A minibinder against the archaeal transcription factor Pcc1

A lone phenylalanine lies among the helical residues of the binding site on Pcc1, a small protein from Euryarchaeota, next to an exposed β-strand edge. All structures and binding outcomes described here were computed, not measured.

Target sequence: MKDAHIEIVYIHEKAKDIERLLRIEEDSSPFYKTKSQIKTEGNILKIEIESEDIPALRGSFNTFMNWLMAIEEGMKL

Starting binder, 82 residues: MKISLEELQEEVNAAYEKAGIRVKAEYDAESDSLKIYITSDEDHPLEVILNFGDMGFDEDDAEDILEIIKSMIKFISKIKEQ

This is the structural model for those sequences.
Amino acid sequence: MKDAHIEIVYIHEKAKDIERLLRIEEDSSPFYKTKSQIKTEGNILKIEIESEDIPALRGSFNTFMNWLMAIEEGMKL
Amino acid sequence: MKISLEELQEEVNAAYEKAGIRVKAEYDAESDSLKIYITSDEDHPLEVILNFGDMGFDEDDAEDILEIIKSMIKFISKIKEQ
């Protein structure tokens, strides 16, 4: 059975700071039925999410986007 | 009733264009997967790529995928406003 996955690519001058803050949130919040990875390279932030369960994939994506929005608001980006 | 990835591609491509956000679905016959690109063109470009392999889709799965796309567009729109 093939997994579905989401790749989020965000180009931002503060990509490394955003990555660090996302990892803090991720470490404190276990995901159900999904796997995720967060990477940066220069100004490129990449978030990868995998799941066999499409509703779970949607839930994890929504969580990452909510975290990203809160981080940007806190950093006044 | 099953829906093919090619039918979903057509439905997605017909459904959305908003100023500054592009949605494009592309079936890849080589990998037998549907890729959906949701791309923003602005100072902090954001690109979201959904990749769904052949998962034996039915109408409920297709509806979930469309809801994911709508949710992504909503979040991208919010980020652009910031």

The binder's third strand paired with the Pcc1 strand, while its second helix lay across target residues from Ile54 to Glu72, including that phenylalanine, Phe61. Each variant was made from, and compared with, the best design so far, termed the working design. Residues belong to the binder unless assigned to the target or Pcc1.

(1) Lys78, a helix residue resting against target Met69, was changed to Glu. Against the working design, the predicted result was a tie, and the mutation was not kept. Glu78 still touched the methionine, suggesting that this contact was indifferent to the sign of the charge.

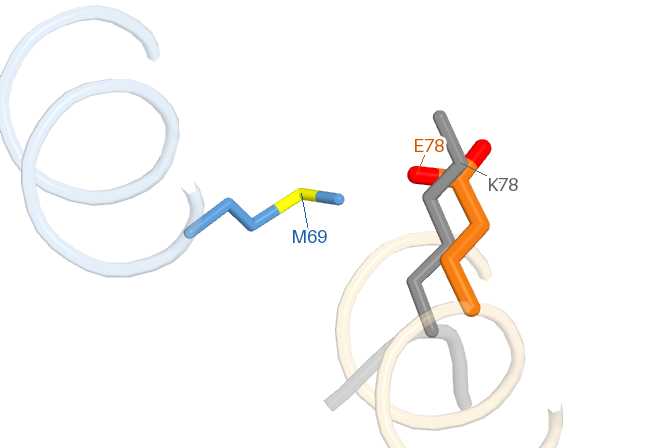
Lys78 to Glu beside target Met69, with the old side chain in gray, the new one in orange and target residues in blue. These views use one predicted model apiece and draw its polar contacts as dashes; the text counts only contacts that most of the models share.

(2) The mutations were Asp32 to Val, Phe75 to Met and Gln82 to His. Asp32 had no steady target contact, Phe75 covered target Met65 and Met69, and Gln82 grazed target Glu72. The predicted effect was weaker binding. Met75 touched target Phe61 and Met65 but left Met69, His82 hydrogen-bonded to target Glu73, and His44 lost its contacts. Removing the ring from between the two methionines may have contributed.

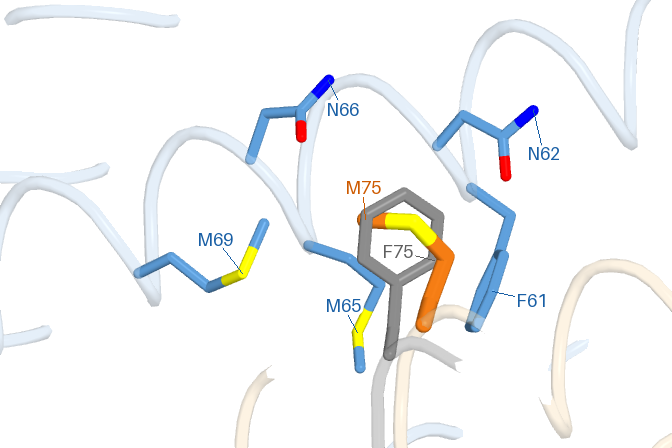
Phe75 to Met, with target Phe61, Met65 and Met69.

(3) Gly53 to Thr was combined with Ser71 to Gly and Lys78 to Phe. The original residues respectively brushed target Asp3, hydrogen-bonded to target Asn62 and touched target Met69. Predicted affinity was preserved, and the working design stood. Thr53 made a backbone hydrogen bond to target Asp3 and Phe78 spanned target Met69 and Glu72, but Gly71 gave up the serine's bond. Gains and losses may have cancelled.

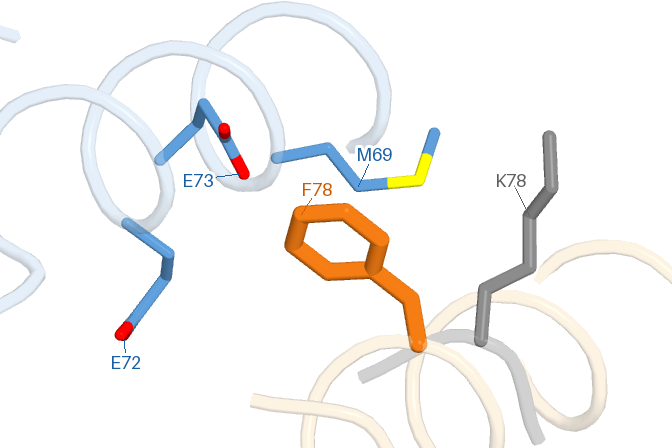
Lys78 to Phe, with target Met69, Glu72 and Glu73.

(4) Three mutations fell in and before the pairing strand: His44 to Gln, Leu46 to Tyr and Val48 to Arg. His44 had contacted target Tyr10, His12 and Glu13; Leu46, target Tyr10; and Val48, target Phe61. Affinity was estimated to be far lower than that of the working design. The binder shifted, Gln44 and Tyr46 made little or no contact, Arg48 lay against target Tyr10, and Asn51 lost its backbone bond to target His5. A long, charged side chain probably could not occupy the valine's nonpolar site.

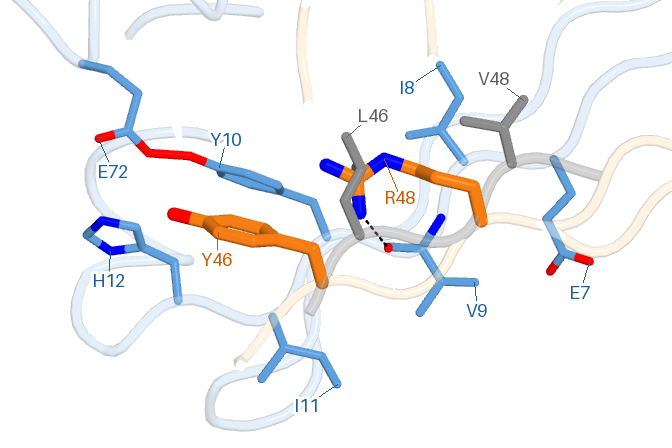
Val48 to Arg and Leu46 to Tyr, with target residues Glu7 through His12 and Glu72.

(5) This variant carried Pro45 to Ser, Val48 to Leu and Phe52 to Met. Pro45 had paired with target Ile11, while Val48 and Phe52 met target Phe61 and Ala4, respectively. The modelled interface was about as stable as before, and nothing was retained. Ser45 bonded to the backbone of target Val9, Leu48 touched target Ile6, and Met52 had no steady partner. Position 48 apparently accepted another aliphatic residue.

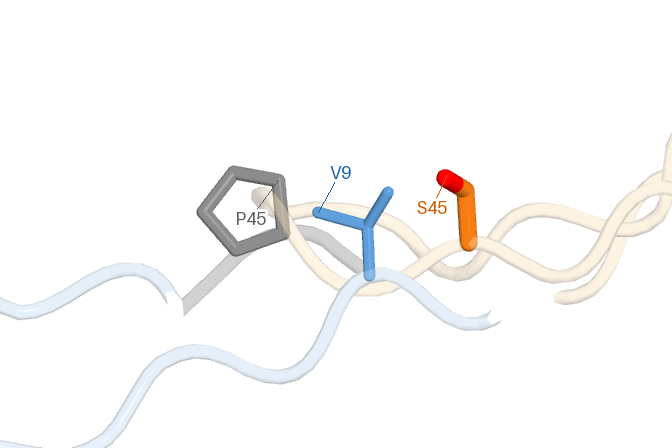
Pro45 to Ser near target Val9, with the old binder laid onto the new pose.

(6) Leu50 to Glu, Ile65 to Val and Ser71 to Leu were introduced together. Leu50 had rested on target Ile6, Ile65 had no lasting target contact, and Ser71 bonded to target Asn62. The predicted advantage went to the working design by a wide margin. Glu50 lost the isoleucine contact, while Leu71 pressed against target Phe61 and Asn62 without a hydrogen bond. A carboxylate in a nonpolar position was a plausible cause, though it was not tested alone.

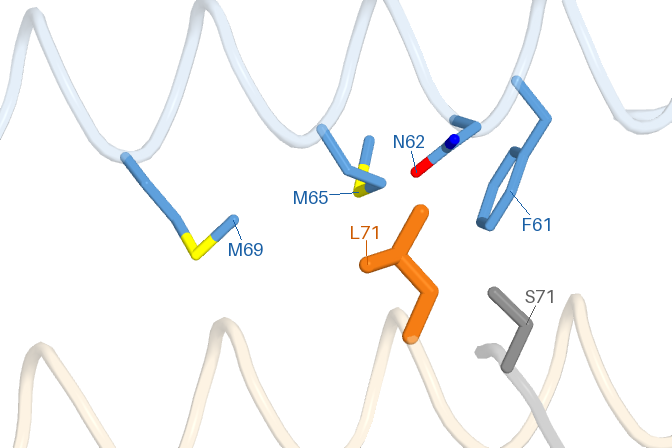
Ser71 to Leu, with target Phe61, Asn62 and Met65.

(7) Val48 to Glu and Ile68 to Leu replaced residues touching target Phe61 and Arg58, respectively. Binding was expected to become much weaker. No reliable complex emerged, so new contacts could not be assigned. Burying a charge beside the phenylalanine seemed a likelier problem than exchanging two aliphatic isomers.

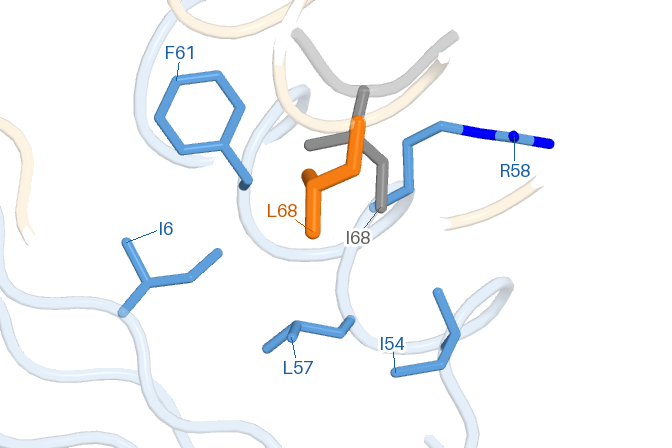
Ile68 to Leu, with target Leu57, Arg58 and Phe61.

(8) Val48, the neighbor of target Phe61, was changed to His, and Asp64, which touched target Ile54, to Trp. Predicted affinity fell steeply, and the binder could not be placed with confidence. Either the polar imidazole or the bulky indole could have disrupted the fit.

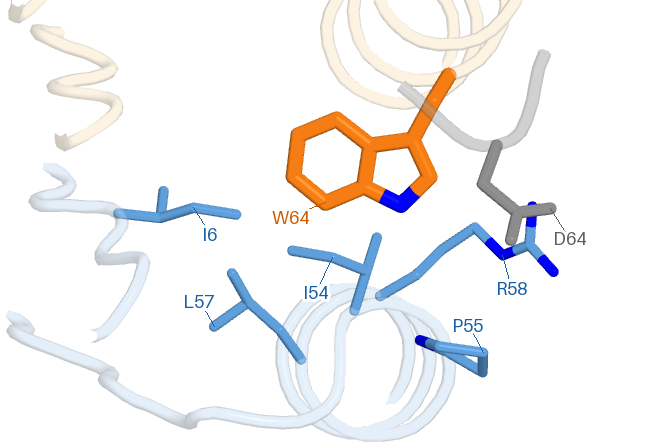
Asp64 to Trp, with target Ile54, Pro55 and Arg58.

(9) Ile49 to Glu was paired with Ile79 to His. Ile49 had met target Glu7 through both backbone and side chain, and Ile79 had touched target Glu72. Estimated affinity was close to that of the working design, which was retained. Glu49 kept the backbone bond but brought two negative charges together, while His79 hydrogen-bonded to target Tyr10 and Glu72, perhaps offsetting the repulsion.

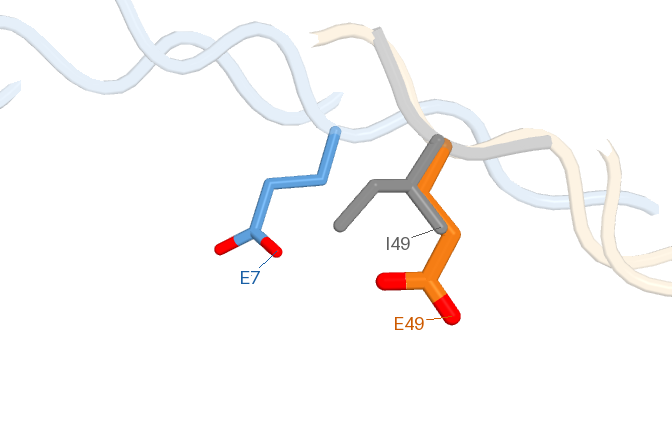
Ile49 to Glu beside target Glu7.

(10) Met72 to Ala and Ser77 to Ala both lay in the second helix. Met72 had touched target Phe61, whereas Ser77 had no steady target contact. The interface was predicted to be more stable, and this variant became the working design. Ala72 still met the phenylalanine, and Asp64 reached target Pro55. A smaller side chain may have let the helix settle closer, and alanine generally favors helices, but the two contributions were not separated.

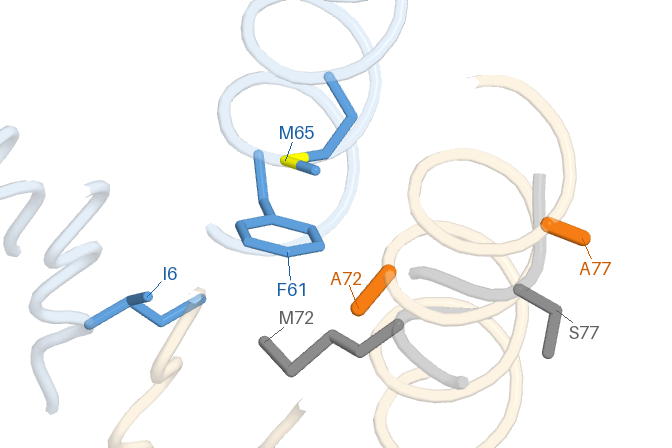
Met72 to Ala and Ser77 to Ala, with target Ile6, Phe61 and Met65.

(11) Phe75, by then surrounded by target Tyr10, Met65, Leu68, Met69 and Glu72, was changed to Tyr. The computed advantage went to the variant, which was carried forward. Tyr75 lay against target Phe61, Met65 and Met69 and hydrogen-bonded to target Asn66. Gly53 gained a backbone bond to target Asp3, while His44 lost its contacts. Tyrosine probably suited this patch by keeping an aromatic ring on the methionines while offering a hydroxyl to the polar rim.

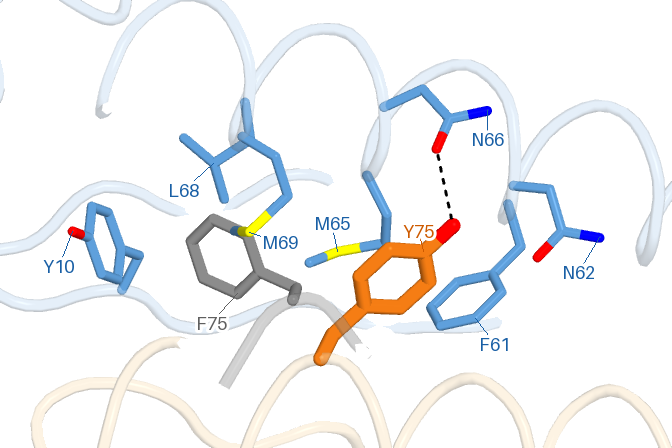
Phe75 to Tyr, with target Phe61, Met65, Asn66 and Met69.

(12) The mutations were Leu46 to Tyr, Ile49 to His and Asp64 to Gln. Leu46 had touched target Tyr10 and Met65, Ile49 had paired with target Glu7, and Asp64 had formed a salt bridge with target Arg58. The predicted effect was much weaker binding. Tyr46 added target Ile8, His49 added a hydrogen bond to target Glu7, and Gln64 held the arginine by a neutral hydrogen bond. Met55 left target Ala4 and Ile54. The lost salt bridge may have mattered, but the contacts did not account for so large a drop.

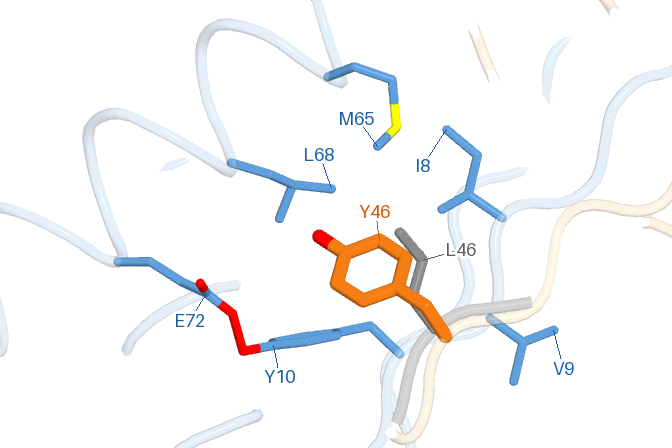
Leu46 to Tyr, with target Ile8, Tyr10 and Met65.

(13) Gly53 to Thr, Asp54 to Gly and Lys78 to Phe were combined. Gly53 had paired with target Asp3, Asp54 had skimmed target Met1 and Lys2, and Lys78 had only brushed target Met69. Predicted affinity climbed, and all three mutations entered the working design. Thr53 kept the backbone bond, Phe78 spread across target Met69, Glu72 and Glu73, and Phe57 reached target Lys2. Threonine suits strands and glycine permits tight turns, so the loop may have seated better as the new ring widened the helix contact. Thr53 and Phe78 had only tied in variant 3, so context evidently mattered.

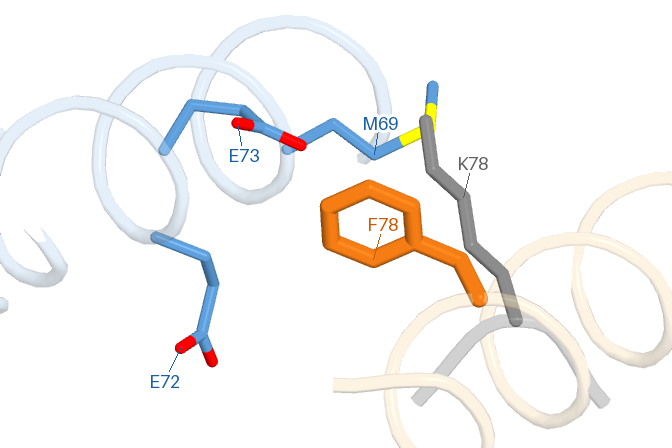
Lys78 to Phe, with target Met69, Glu72 and Glu73.

(14) This variant carried Leu46 to Met, Leu50 to Ala and Tyr75 to Arg. The leucines had touched target Tyr10 and Ile6, respectively. Tyr75 sat among target Tyr10, Met65, Leu68 and Met69, its hydrogen bond now directed to target Glu72. Affinity was estimated to be lower than that of the working design. Met46 gained contacts, but Ala50 scarcely reached target Ile6, and Arg75, though bonded to target Asn66, lost target Tyr10 and Leu68. Thinner hydrophobic packing was a likely cause.

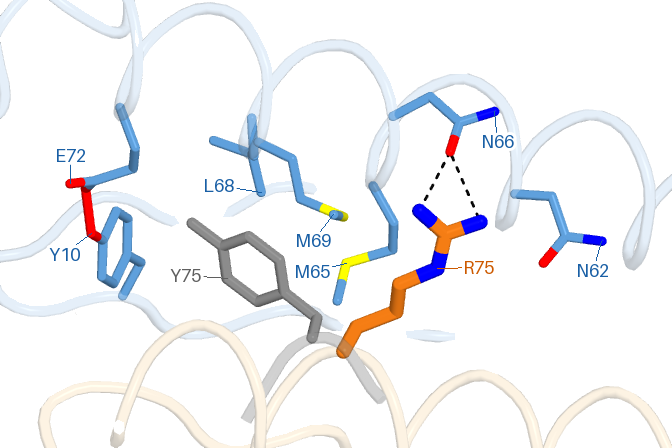
Tyr75 to Arg, with target Tyr10, Met65, Asn66, Leu68 and Met69.

(15) Thr53 to Gly, Gly54 to Asp and Tyr75 to Phe restored three starting residues. Those replaced had respectively paired with target Asp3, grazed target Met1 and bonded to target Glu72. The modelled interface was less stable. Phe75 kept the nonpolar contacts without the hydrogen bond, Gly53 lost the strand pairing, and Phe57 left target Lys2 and Ile54. Both the loop and the hydroxyl may have contributed.

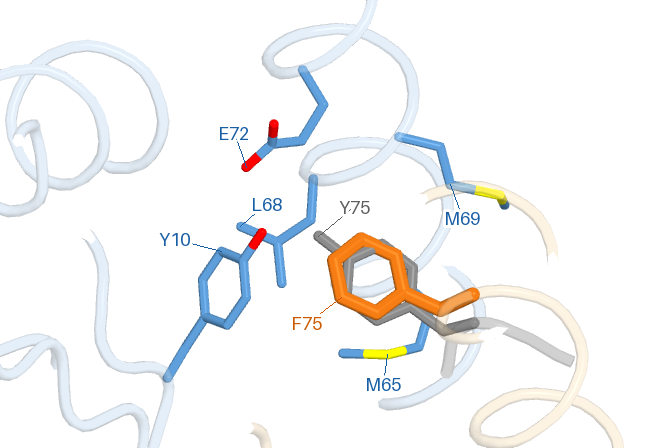
Tyr75 to Phe, with target Tyr10, Met65, Leu68, Met69 and Glu72.

(16) Glu47 to Phe, Asp64 to Ile and Gln82 to Tyr replaced residues bonded to the target's Val9 backbone, Arg58 and Lys76, respectively. The prediction favored the working design. Phe47 kept the backbone bond and leaned on target Val9, Ile64 touched target Ile54, Pro55 and Arg58, and Tyr82 lay against target Glu72 and Lys76. The added packing apparently did not repay the lost polar interactions, even though Glu67 took over the salt bridge.

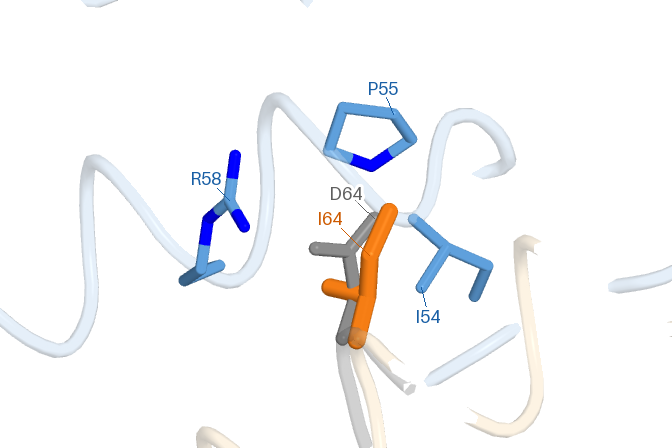
Asp64 to Ile, with target Ile54, Pro55 and Arg58.

(17) Ile49, whose backbone paired with target Glu7, was changed to Thr alone. Binding was expected to weaken. The backbone bond persisted and no contact was lost, so the contacts left this result unexplained.

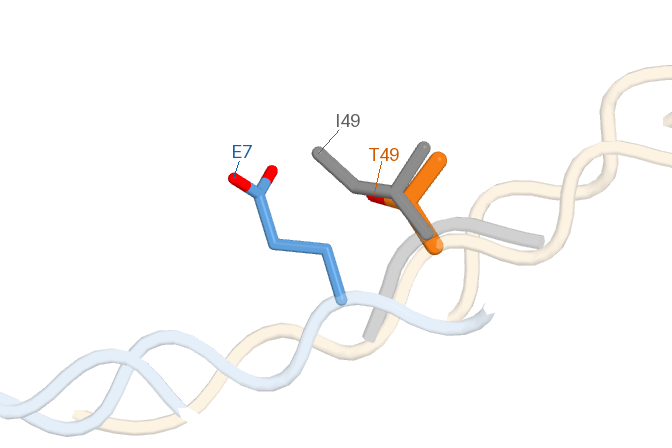
Ile49 to Thr beside target Glu7.

(18) The mutations were Leu46 to Pro, Asn51 to Gln and Tyr75 to Phe. Leu46 had touched target Tyr10, Asn51 had paired with target His5, and Tyr75 had bonded to target Glu72. Computed affinity slipped. Pro46 and Gln51 kept their partners, but Pro45 detached from target Ile11, and Phe75 lost target Tyr10 and the hydrogen bond. A second consecutive proline may have distorted the strand's start, compounding the loss of the hydroxyl.

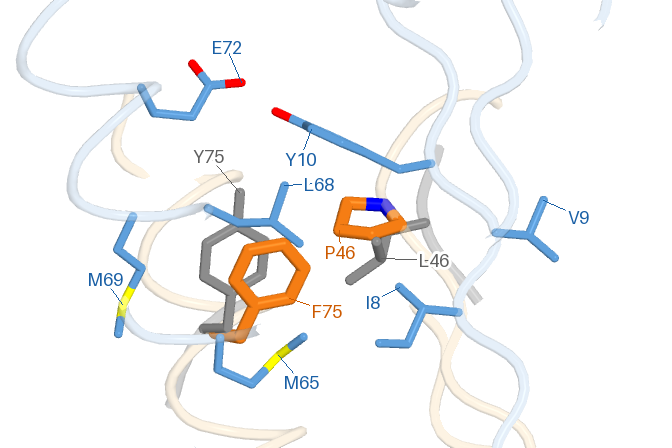
Tyr75 to Phe and Leu46 to Pro, with target Tyr10, Met65, Leu68, Met69 and Glu72.

(19) Phe57, a loop residue lying against target Lys2 and Ile54, was changed to Gln. Estimated affinity was lower than that of the working design. Gln57 found no steady partner, and although Met55 gained contacts, Asp61, Asp64 and Ile68 each lost one. The ring probably anchored the loop and the adjoining end of the helix.

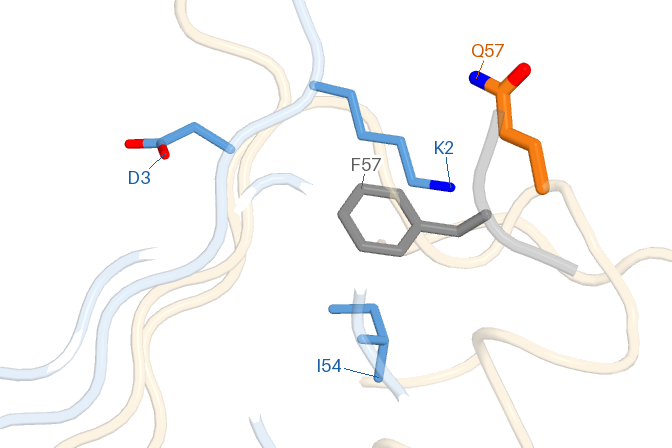
Phe57 to Gln, with target Lys2, Asp3 and Ile54.

The best design overall was variant 13, carrying Gly53 to Thr, Asp54 to Gly, Met72 to Ala, Phe75 to Tyr, Ser77 to Ala and Lys78 to Phe. Its interface was modelled with confidence, and it was predicted to bind far better than the starting design.

Final binder: MKISLEELQEEVNAAYEKAGIRVKAEYDAESDSLKIYITSDEDHPLEVILNFTGMGFDEDDAEDILEIIKSAIKYIAFIKEQ

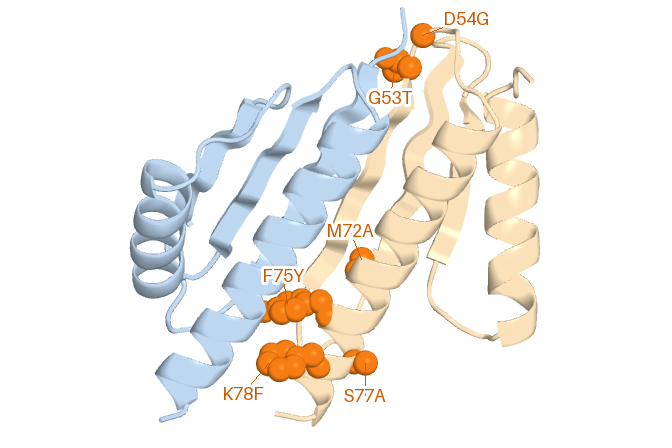
The final complex, with the target in pale blue, the binder in pale orange and side chains that differ from the start as orange spheres.

The predictions favored a binder that extended the Pcc1 sheet, with positions 45, 47, 49, 51 and 53 bonding to the backbone of target Ile11, Val9, Glu7, His5 and Asp3. Between these, they favored nonpolar side chains, notably Val48 against target Phe61 and Leu50 against target Ile6. Ile was preferred to Thr at position 49, and the loop did best with Thr53, Gly54 and an aromatic residue at 57. Along the helix, the favored arrangement placed Asp64 opposite target Arg58, Ile68 and the small Ser71 and Ala72 around target Phe61, and Tyr75 and Phe78 over the target's methionine patch. The His44 contacts appeared dispensable.

The predictions argued most strongly against charged or polar residues at position 48 and a charge at 50. They also disfavored proline at 46 and the loss of Asp64 or of the ring at 75, although all of these were tested only alongside other mutations.